# Editing a nanobody against a pyridoxamine 5'-phosphate oxidase domain protein

The nanobody covered a surface made mostly of loops, where hydrophobic side chains lay among polar groups. That surface belonged to a pyridoxamine 5'-phosphate oxidase N-terminal domain-containing protein from Eubacteriales.

Target sequence: MPRLNSEIQGIFSKQDVFPVATAALDGTPNVVPMSFVKVLDEESLLIVDNFMNKTRKNLEANPVMAVSIWDLQSGKSYQIKGKTTFVDSGKIFDDARAWVVEKMPILQPKAAVILKVEKIYNCSPGPNIGQEV

Starting nanobody: QVQLQESGGGLVQAGGSLRLTCALSERPESFAALGWFRQPPGKEREFVASLRWSYGSAHYTDSVKGRFTISRDNAENTLYLQMNSLKTEDTAVYYCAAPGARNLFTKDRKLYWGQGTQVTVSS

Structure prediction before any mutation:
Amino acid sequence: MPRLNSEIQGIFSKQDVFPVATAALDGTPNVVPMSFVKVLDEESLLIVDNFMNKTRKNLEANPVMAVSIWDLQSGKSYQIKGKTTFVDSGKIFDDARAWVVEKMPILQPKAAVILKVEKIYNCSPGPNIGQEV
Amino acid sequence: QVQLQESGGGLVQAGGSLRLTCALSERPESFAALGWFRQPPGKEREFVASLRWSYGSAHYTDSVKGRFTISRDNAENTLYLQMNSLKTEDTAVYYCAAPGARNLFTKDRKLYWGQGTQVTVSS
């Protein structure tokens, strides 16, 4: 299992909006911007968003997701891919809801998504572009 | 910036009803979450209800579920809170809230508030 190293975790802490991709079972893509994305641990991301209509439908039928990250200062860029599960109760969900509500109390999420990281691809310009990290 | 003006508060007996109105100075974004908060005497402001402007899906704090209904009128740019079966614990200043335009996609966005309308529920 690839791990989210300190460089990648640093990008997540600096980036405000994340392109998040999902797909229907027939392959139709969906890409939306999401604001509440953070590292949960070295193997997982936490995603909470109140705009997940089509994203939710895709994930319920096809639990795969990709997240794009970049650092303008270093020029480093990565694609994080993996499988998702929904959580709607318990400590992880309670902490996720508290995090969102603290930042924007008018948002009241009913669920969060955990992305278990399976692949990390280098998207940075250079000799290793497109390669698995 | 969107400006918010609440009205419809007043004095009502326990068990009674009130309808609060929030006039918005401009049309909210389709994905905006708008809502009502209240500040009981001597307490901090607390969440009451919210909805997404275009989709109408609503969220409520537990203490008001089944008694309060949040809704909106797109043509009048107006948010409503229908409050039924009022209790003395519902006594508070009620505030309408909305996010700033174009701030929906950042972690550091701010809520903008109206001036508030007093609701007093007597026994």

Numbering is sequential along each chain and follows no antibody scheme. At the start, the binder's framework, CDR2 and CDR3 gathered around the target loop from Met104 to Lys110. CDR2 also reached target Asn50, and CDR3 reached target Pro33 and Phe36.

All structures and outcomes here were computed, and none came from an assay.

## Step 1: R52I and L104K

With R52I and L104K, predicted affinity fell sharply. Binder Arg52 in CDR2 had hydrogen-bonded to target Asn50, while Leu104 in CDR3 had grazed target Ser35. The variant could not be placed reliably and was dropped. A charge at binder position 104 may have been unwelcome, but neither edit was tested alone.

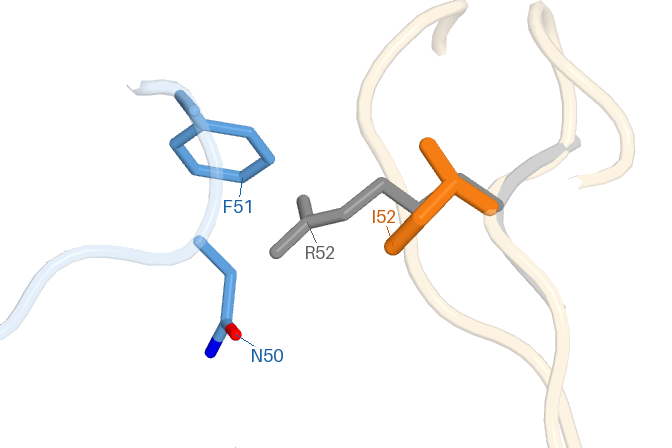
R52I overlaid on the earlier pose, with the old side chain gray, the new one orange, and target Asn50 and Phe51 blue. In every panel, a dashed line is a polar contact in that particular model; the description keeps to bonds found in a majority of the models.

## Step 2: S50Y and L104N

S50Y and L104N rendered the binder far less potent in the prediction and were discarded. Ser50 in CDR2 had hydrogen-bonded to the backbone of target Ile106. No dependable pose emerged, but tyrosine may have been too bulky there, or asparagine too polar to replace binder Leu104.

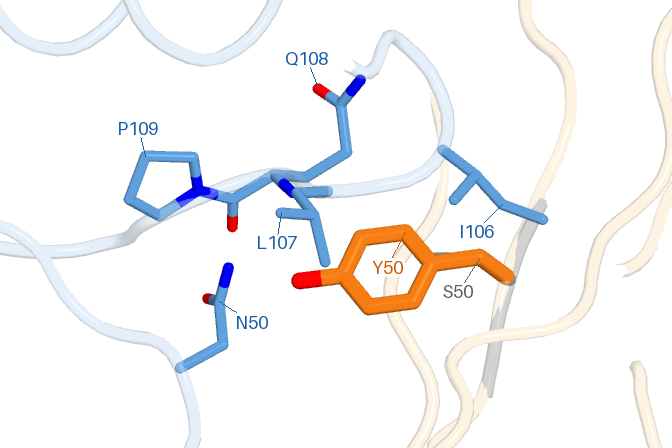
S50Y overlaid on the earlier pose, beside target Ile106, Leu107 and Gln108.

## Step 3: G35R, A58V and R109S

In silico, the affinity of the G35R, A58V and R109S variant declined steeply, so the start remained the best design so far. Gly35 in CDR1 had brushed target Ile106, Ala58 in CDR2 had made no lasting contact, and Arg109 in CDR3 had rested against target Phe36 and Met104. The new pose was uncertain, though an arginine could plausibly have overfilled the glycine's space.

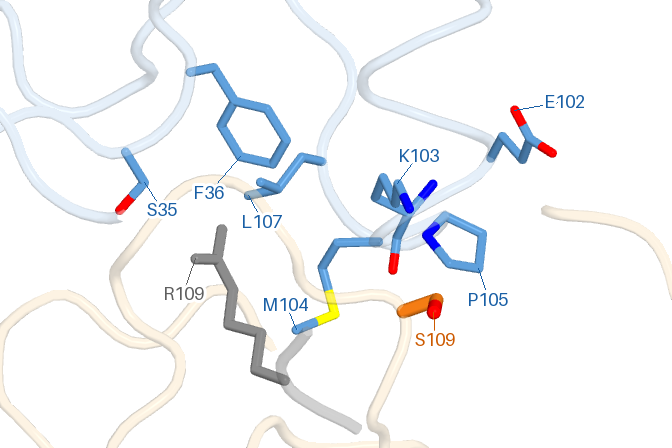
R109S overlaid on the earlier pose, near target Ser35, Phe36 and Met104.

## Step 4: Y55G and T106S

As for Y55G and T106S, predicted binding stayed about where it was, and neither was kept. Tyr55 in CDR2 and Thr106 in CDR3 had lacked stable contacts, which probably explains the tolerance. Afterwards, binder Gly55 skimmed target Asn53 and binder Leu104 settled against target Phe51, with no clear benefit.

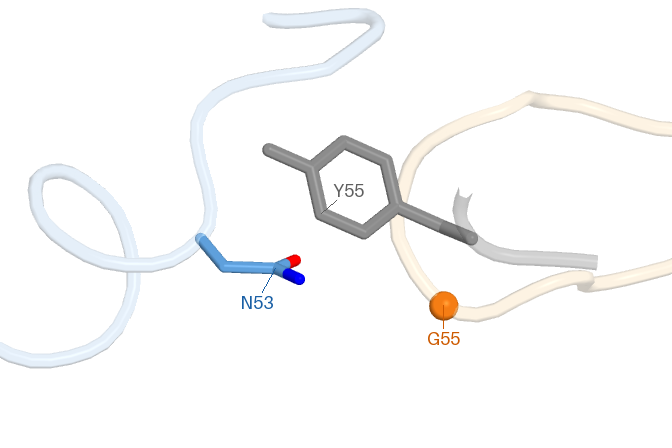
Y55G beside target Asn53.

## Step 5: T106D and K107N

According to the prediction, T106D and K107N made the binder worse at holding the target, and both were dropped. Of these CDR3 residues, only Lys107 had reached the target, lightly, at Asp16. Making the loop more negative near an aspartate may have hurt, although the pose was too uncertain to tell.

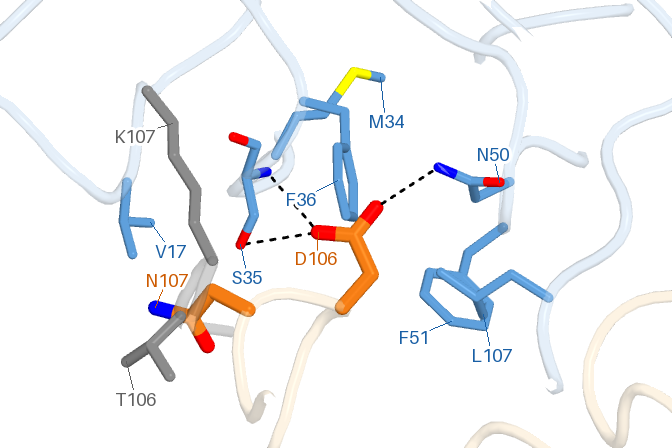
K107N and T106D, with target Val17, Met34, Ser35 and Phe36.

## Step 6: F105I and L111P

Once F105I and L111P were introduced, the nanobody became a weaker predicted binder, and the pair was set aside. In CDR3, Phe105 had lain against target Pro33, and Leu111 against target Met104, Pro105 and Ile106. With no trustworthy pose, lost aromatic packing and a backbone bent by proline both remained possible causes.

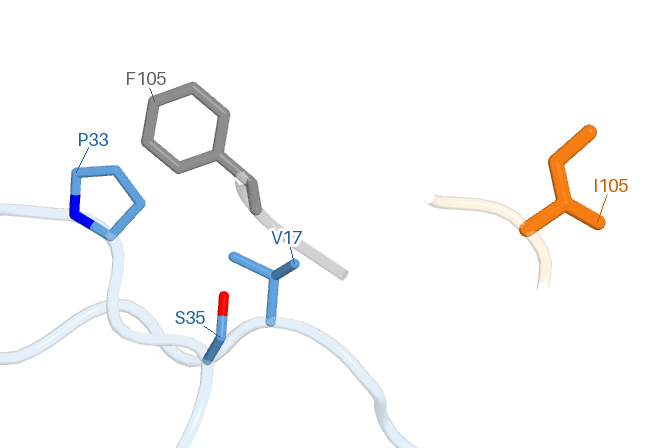
F105I overlaid on the earlier pose, near target Val17, Pro33 and Ser35.

## Step 7: L34F, R52V and Y55L

When the binder carried L34F, R52V and Y55L, its computed affinity fell, and none was retained. Leu34 in CDR1 had only just reached target Ile106, and valine could not reproduce the side-chain hydrogen bonds from binder Arg52 to target Asn50. The variant had no reliable placement, leaving the cause unresolved.

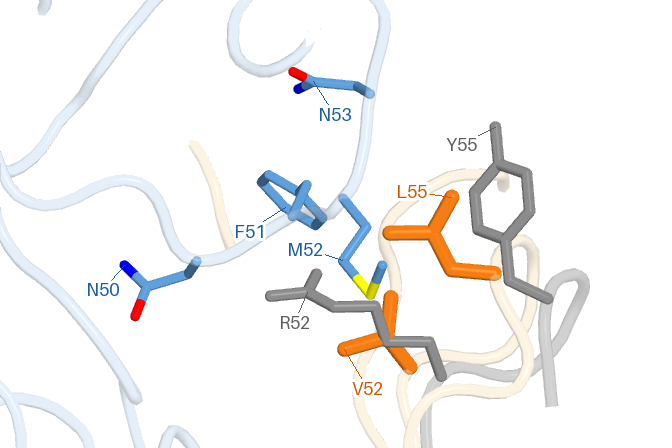
R52V and Y55L, with target Asn50, Phe51, Met52 and Asn53.

## Step 8: D108S and L111F

D108S and L111F left the binder far less potent in the model, so the start again stood. In CDR3, Asp108 had made no persistent contact, whereas Leu111 had leaned on target Met104 through Ile106. The new pose was unreliable. Aspartate may have helped shape CDR3, or the larger ring may have fitted poorly in this background.

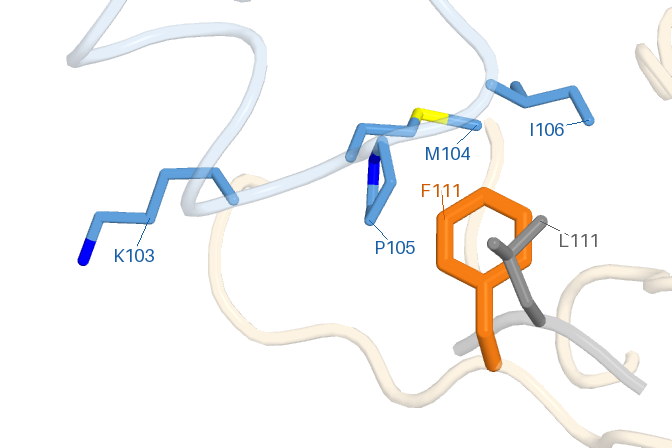
L111F beside target Met104, Pro105 and Ile106.

## Step 9: P28L and P99L

The computed affinity of the P28L and P99L variant improved over the best design so far, and both edits were carried forward. In CDR3, Pro99 had grazed target Met104, but Leu99 packed against both Met104 and Ile106. Binder Ala32 and Leu104 also gained contact with target Phe51.

Leucine probably covered the hydrophobic loop more fully. Position 28 in CDR1 had no stable contact either way, though removing its proline could have helped indirectly.

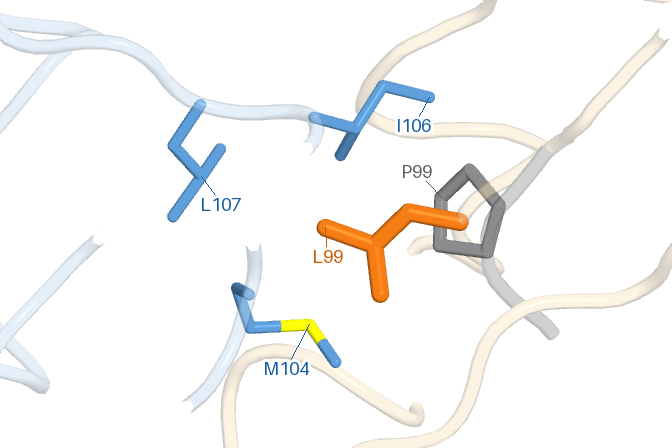
P99L with target Met104, Ile106 and Leu107.

## Step 10: R52I, A58T and R109P

With R52I, A58T and R109P, modelled binding got better, and all three were kept. Binder Ile52 gave up arginine's hydrogen bonds to target Asn50 and lay against target Phe51 and Leu107. Binder Pro109 still met target Met104 but lost arginine's bond to the target Ser35 backbone. Binder Thr58 made no steady contact, and Lys107 left target Asp16.

Nonpolar packing may have outweighed the lost bonds. R52I had also appeared in step 1, suggesting that L104K or the earlier background accounted for that decline.

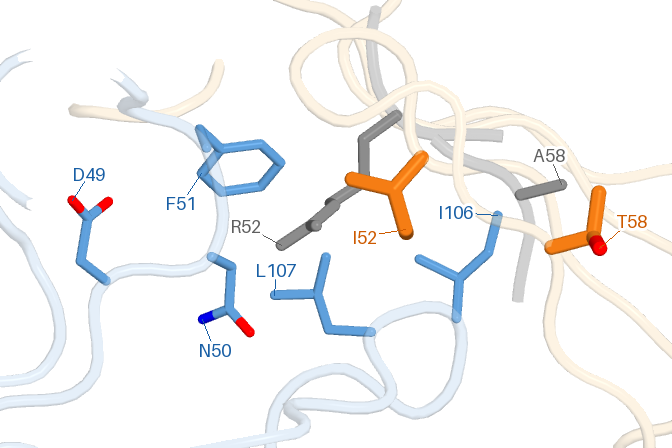
R52I and A58T, with target Asn50, Phe51 and Leu107.

## Step 11: S50N and Y55S

S50N and Y55S were predicted to make the binder far better at holding the target, giving a new best design so far. Binder Asn50 preserved the hydrogen bond to the target Ile106 backbone. Binder Tyr55 had by now been bonding to the backbone of target Asp49 and Met52, whereas Ser55 merely brushed target Asn53.

Elsewhere, the backbone of binder Thr58 bonded to target Lys110 as binder His59 lost contact with it. Binder Phe105 reached target Met34, and binder Lys107 returned to target Asp16. The edited residues' own contacts did not explain so large a gain; the nanobody may have seated itself better overall.

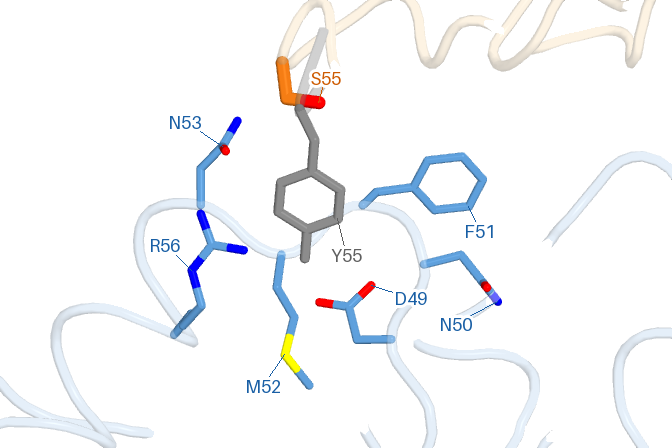
Y55S with target Asp49, Met52 and Asn53.

## Step 12: S55R, H59P and L99T

After S55R, H59P and L99T went in, the nanobody was a weaker binder in the prediction, and they were discarded. Binder Thr99 retained target Met104 but lost Ile106 and Leu107, while Pro59 in CDR2 scarcely reached target Gln108, where histidine had packed. The bond from binder Thr58 to target Lys110 also vanished. New hydrogen bonds, including one from binder Arg55 to the target Leu107 backbone, apparently did not compensate.

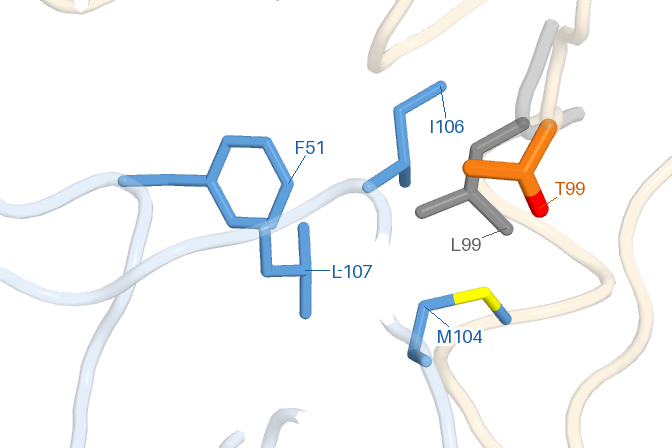
L99T with target Met104, Ile106 and Leu107.

## Step 13: A97Q and L111F

With A97Q and L111F in place, expected affinity held roughly steady, and neither was adopted. In CDR3, Gln97 pressed against target Ile106, which alanine had only skimmed, while Phe111 kept target Met104 but lost Ile106. Framework Phe47 gained target Ile106, and binder Leu99 lost target Met104 and Leu107. Gains and losses seemed to cancel.

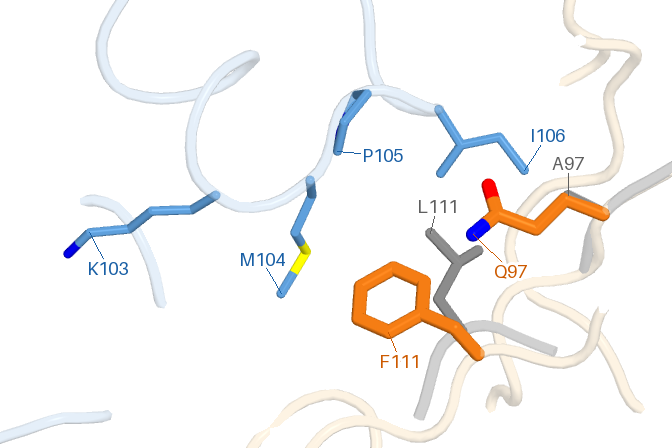
L111F and A97Q beside target Met104, Pro105 and Ile106.

## Step 14: S54D and F105L

S54D and F105L rendered the modelled binder less potent and were not kept. Binder Phe105 had spanned target Val17, Pro33 and Met34, but leucine reached only Pro33. In CDR2, Asp54 lost serine's faint contact with target Phe51, and binder Lys107 parted from target Asp16. The broad ring probably suited this patch better, although the added charge could also have mattered.

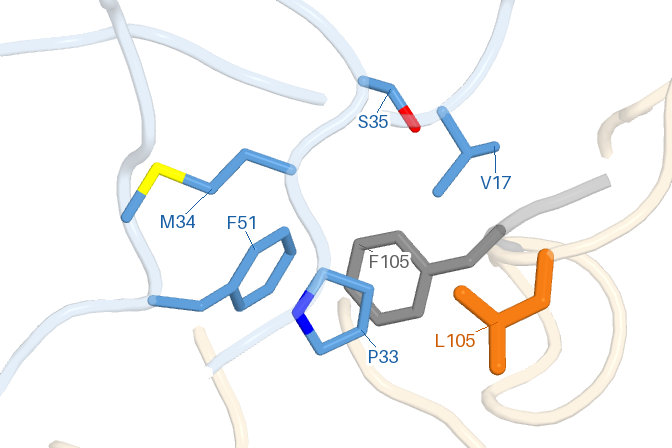
F105L with target Val17, Pro33 and Met34.

## Step 15: N50L and L99F

In silico, the N50L and L99F variant's affinity dropped far below that of the best design so far, and it was rejected. No credible pose emerged. Leucine at binder position 50 could offer no side-chain hydrogen bond to target Ile106, and phenylalanine may have crowded the space binder Leu99 had filled among target Met104, Ile106 and Leu107.

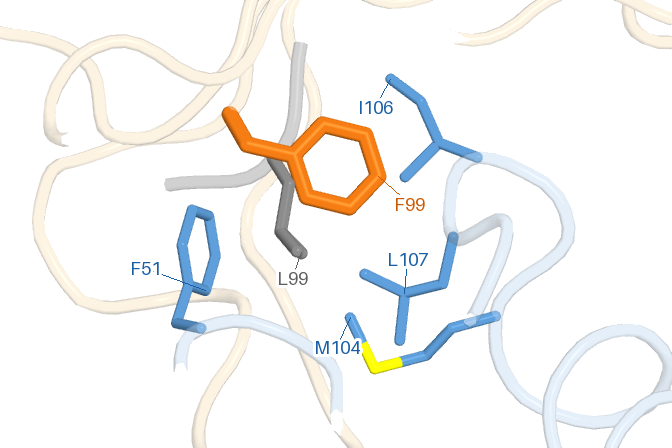
L99F with target Phe51, Met104, Ile106 and Leu107.

## The resulting design

The overall best came from step 11 and was predicted to bind far better than the start. It carried P28L, S50N, R52I, Y55S, A58T, P99L and R109P.

Final nanobody: QVQLQESGGGLVQAGGSLRLTCALSERLESFAALGWFRQPPGKEREFVANLIWSSGSTHYTDSVKGRFTISRDNAENTLYLQMNSLKTEDTAVYYCAALGARNLFTKDPKLYWGQGTQVTVSS

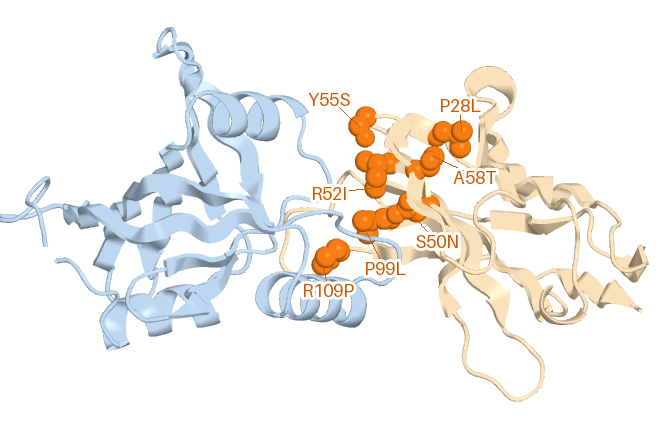
The final complex, with the target pale blue, the binder pale orange, and side chains that differ from the start as orange spheres.

## What the predictions favored

The predictions favored nonpolar cover for target Met104 through Leu107, supplied by binder Ala33, Phe37, Leu99, Pro109 and Leu111. Binder Ala32, Ile52 and Leu104 similarly surrounded target Phe51, and aromatic Phe105 spanned target Val17, Pro33 and Met34. A compact polar residue at binder position 50 bonded to the target Ile106 backbone, and the best design paired it with a small serine at 55. At the edges, binder Phe47 and His59 met target Gln108, Thr58 met target Lys110, and Lys107 met target Asp16.

Because edits always came in groups, the cautions are inferences. In the binder, the predictions disfavored bulky or nonpolar residues at 50, polar ones at 104, smaller aliphatics at 105, threonine or phenylalanine at 99, arginine at 35, proline at 59 or 111, and a more negative CDR3 near target Asp16.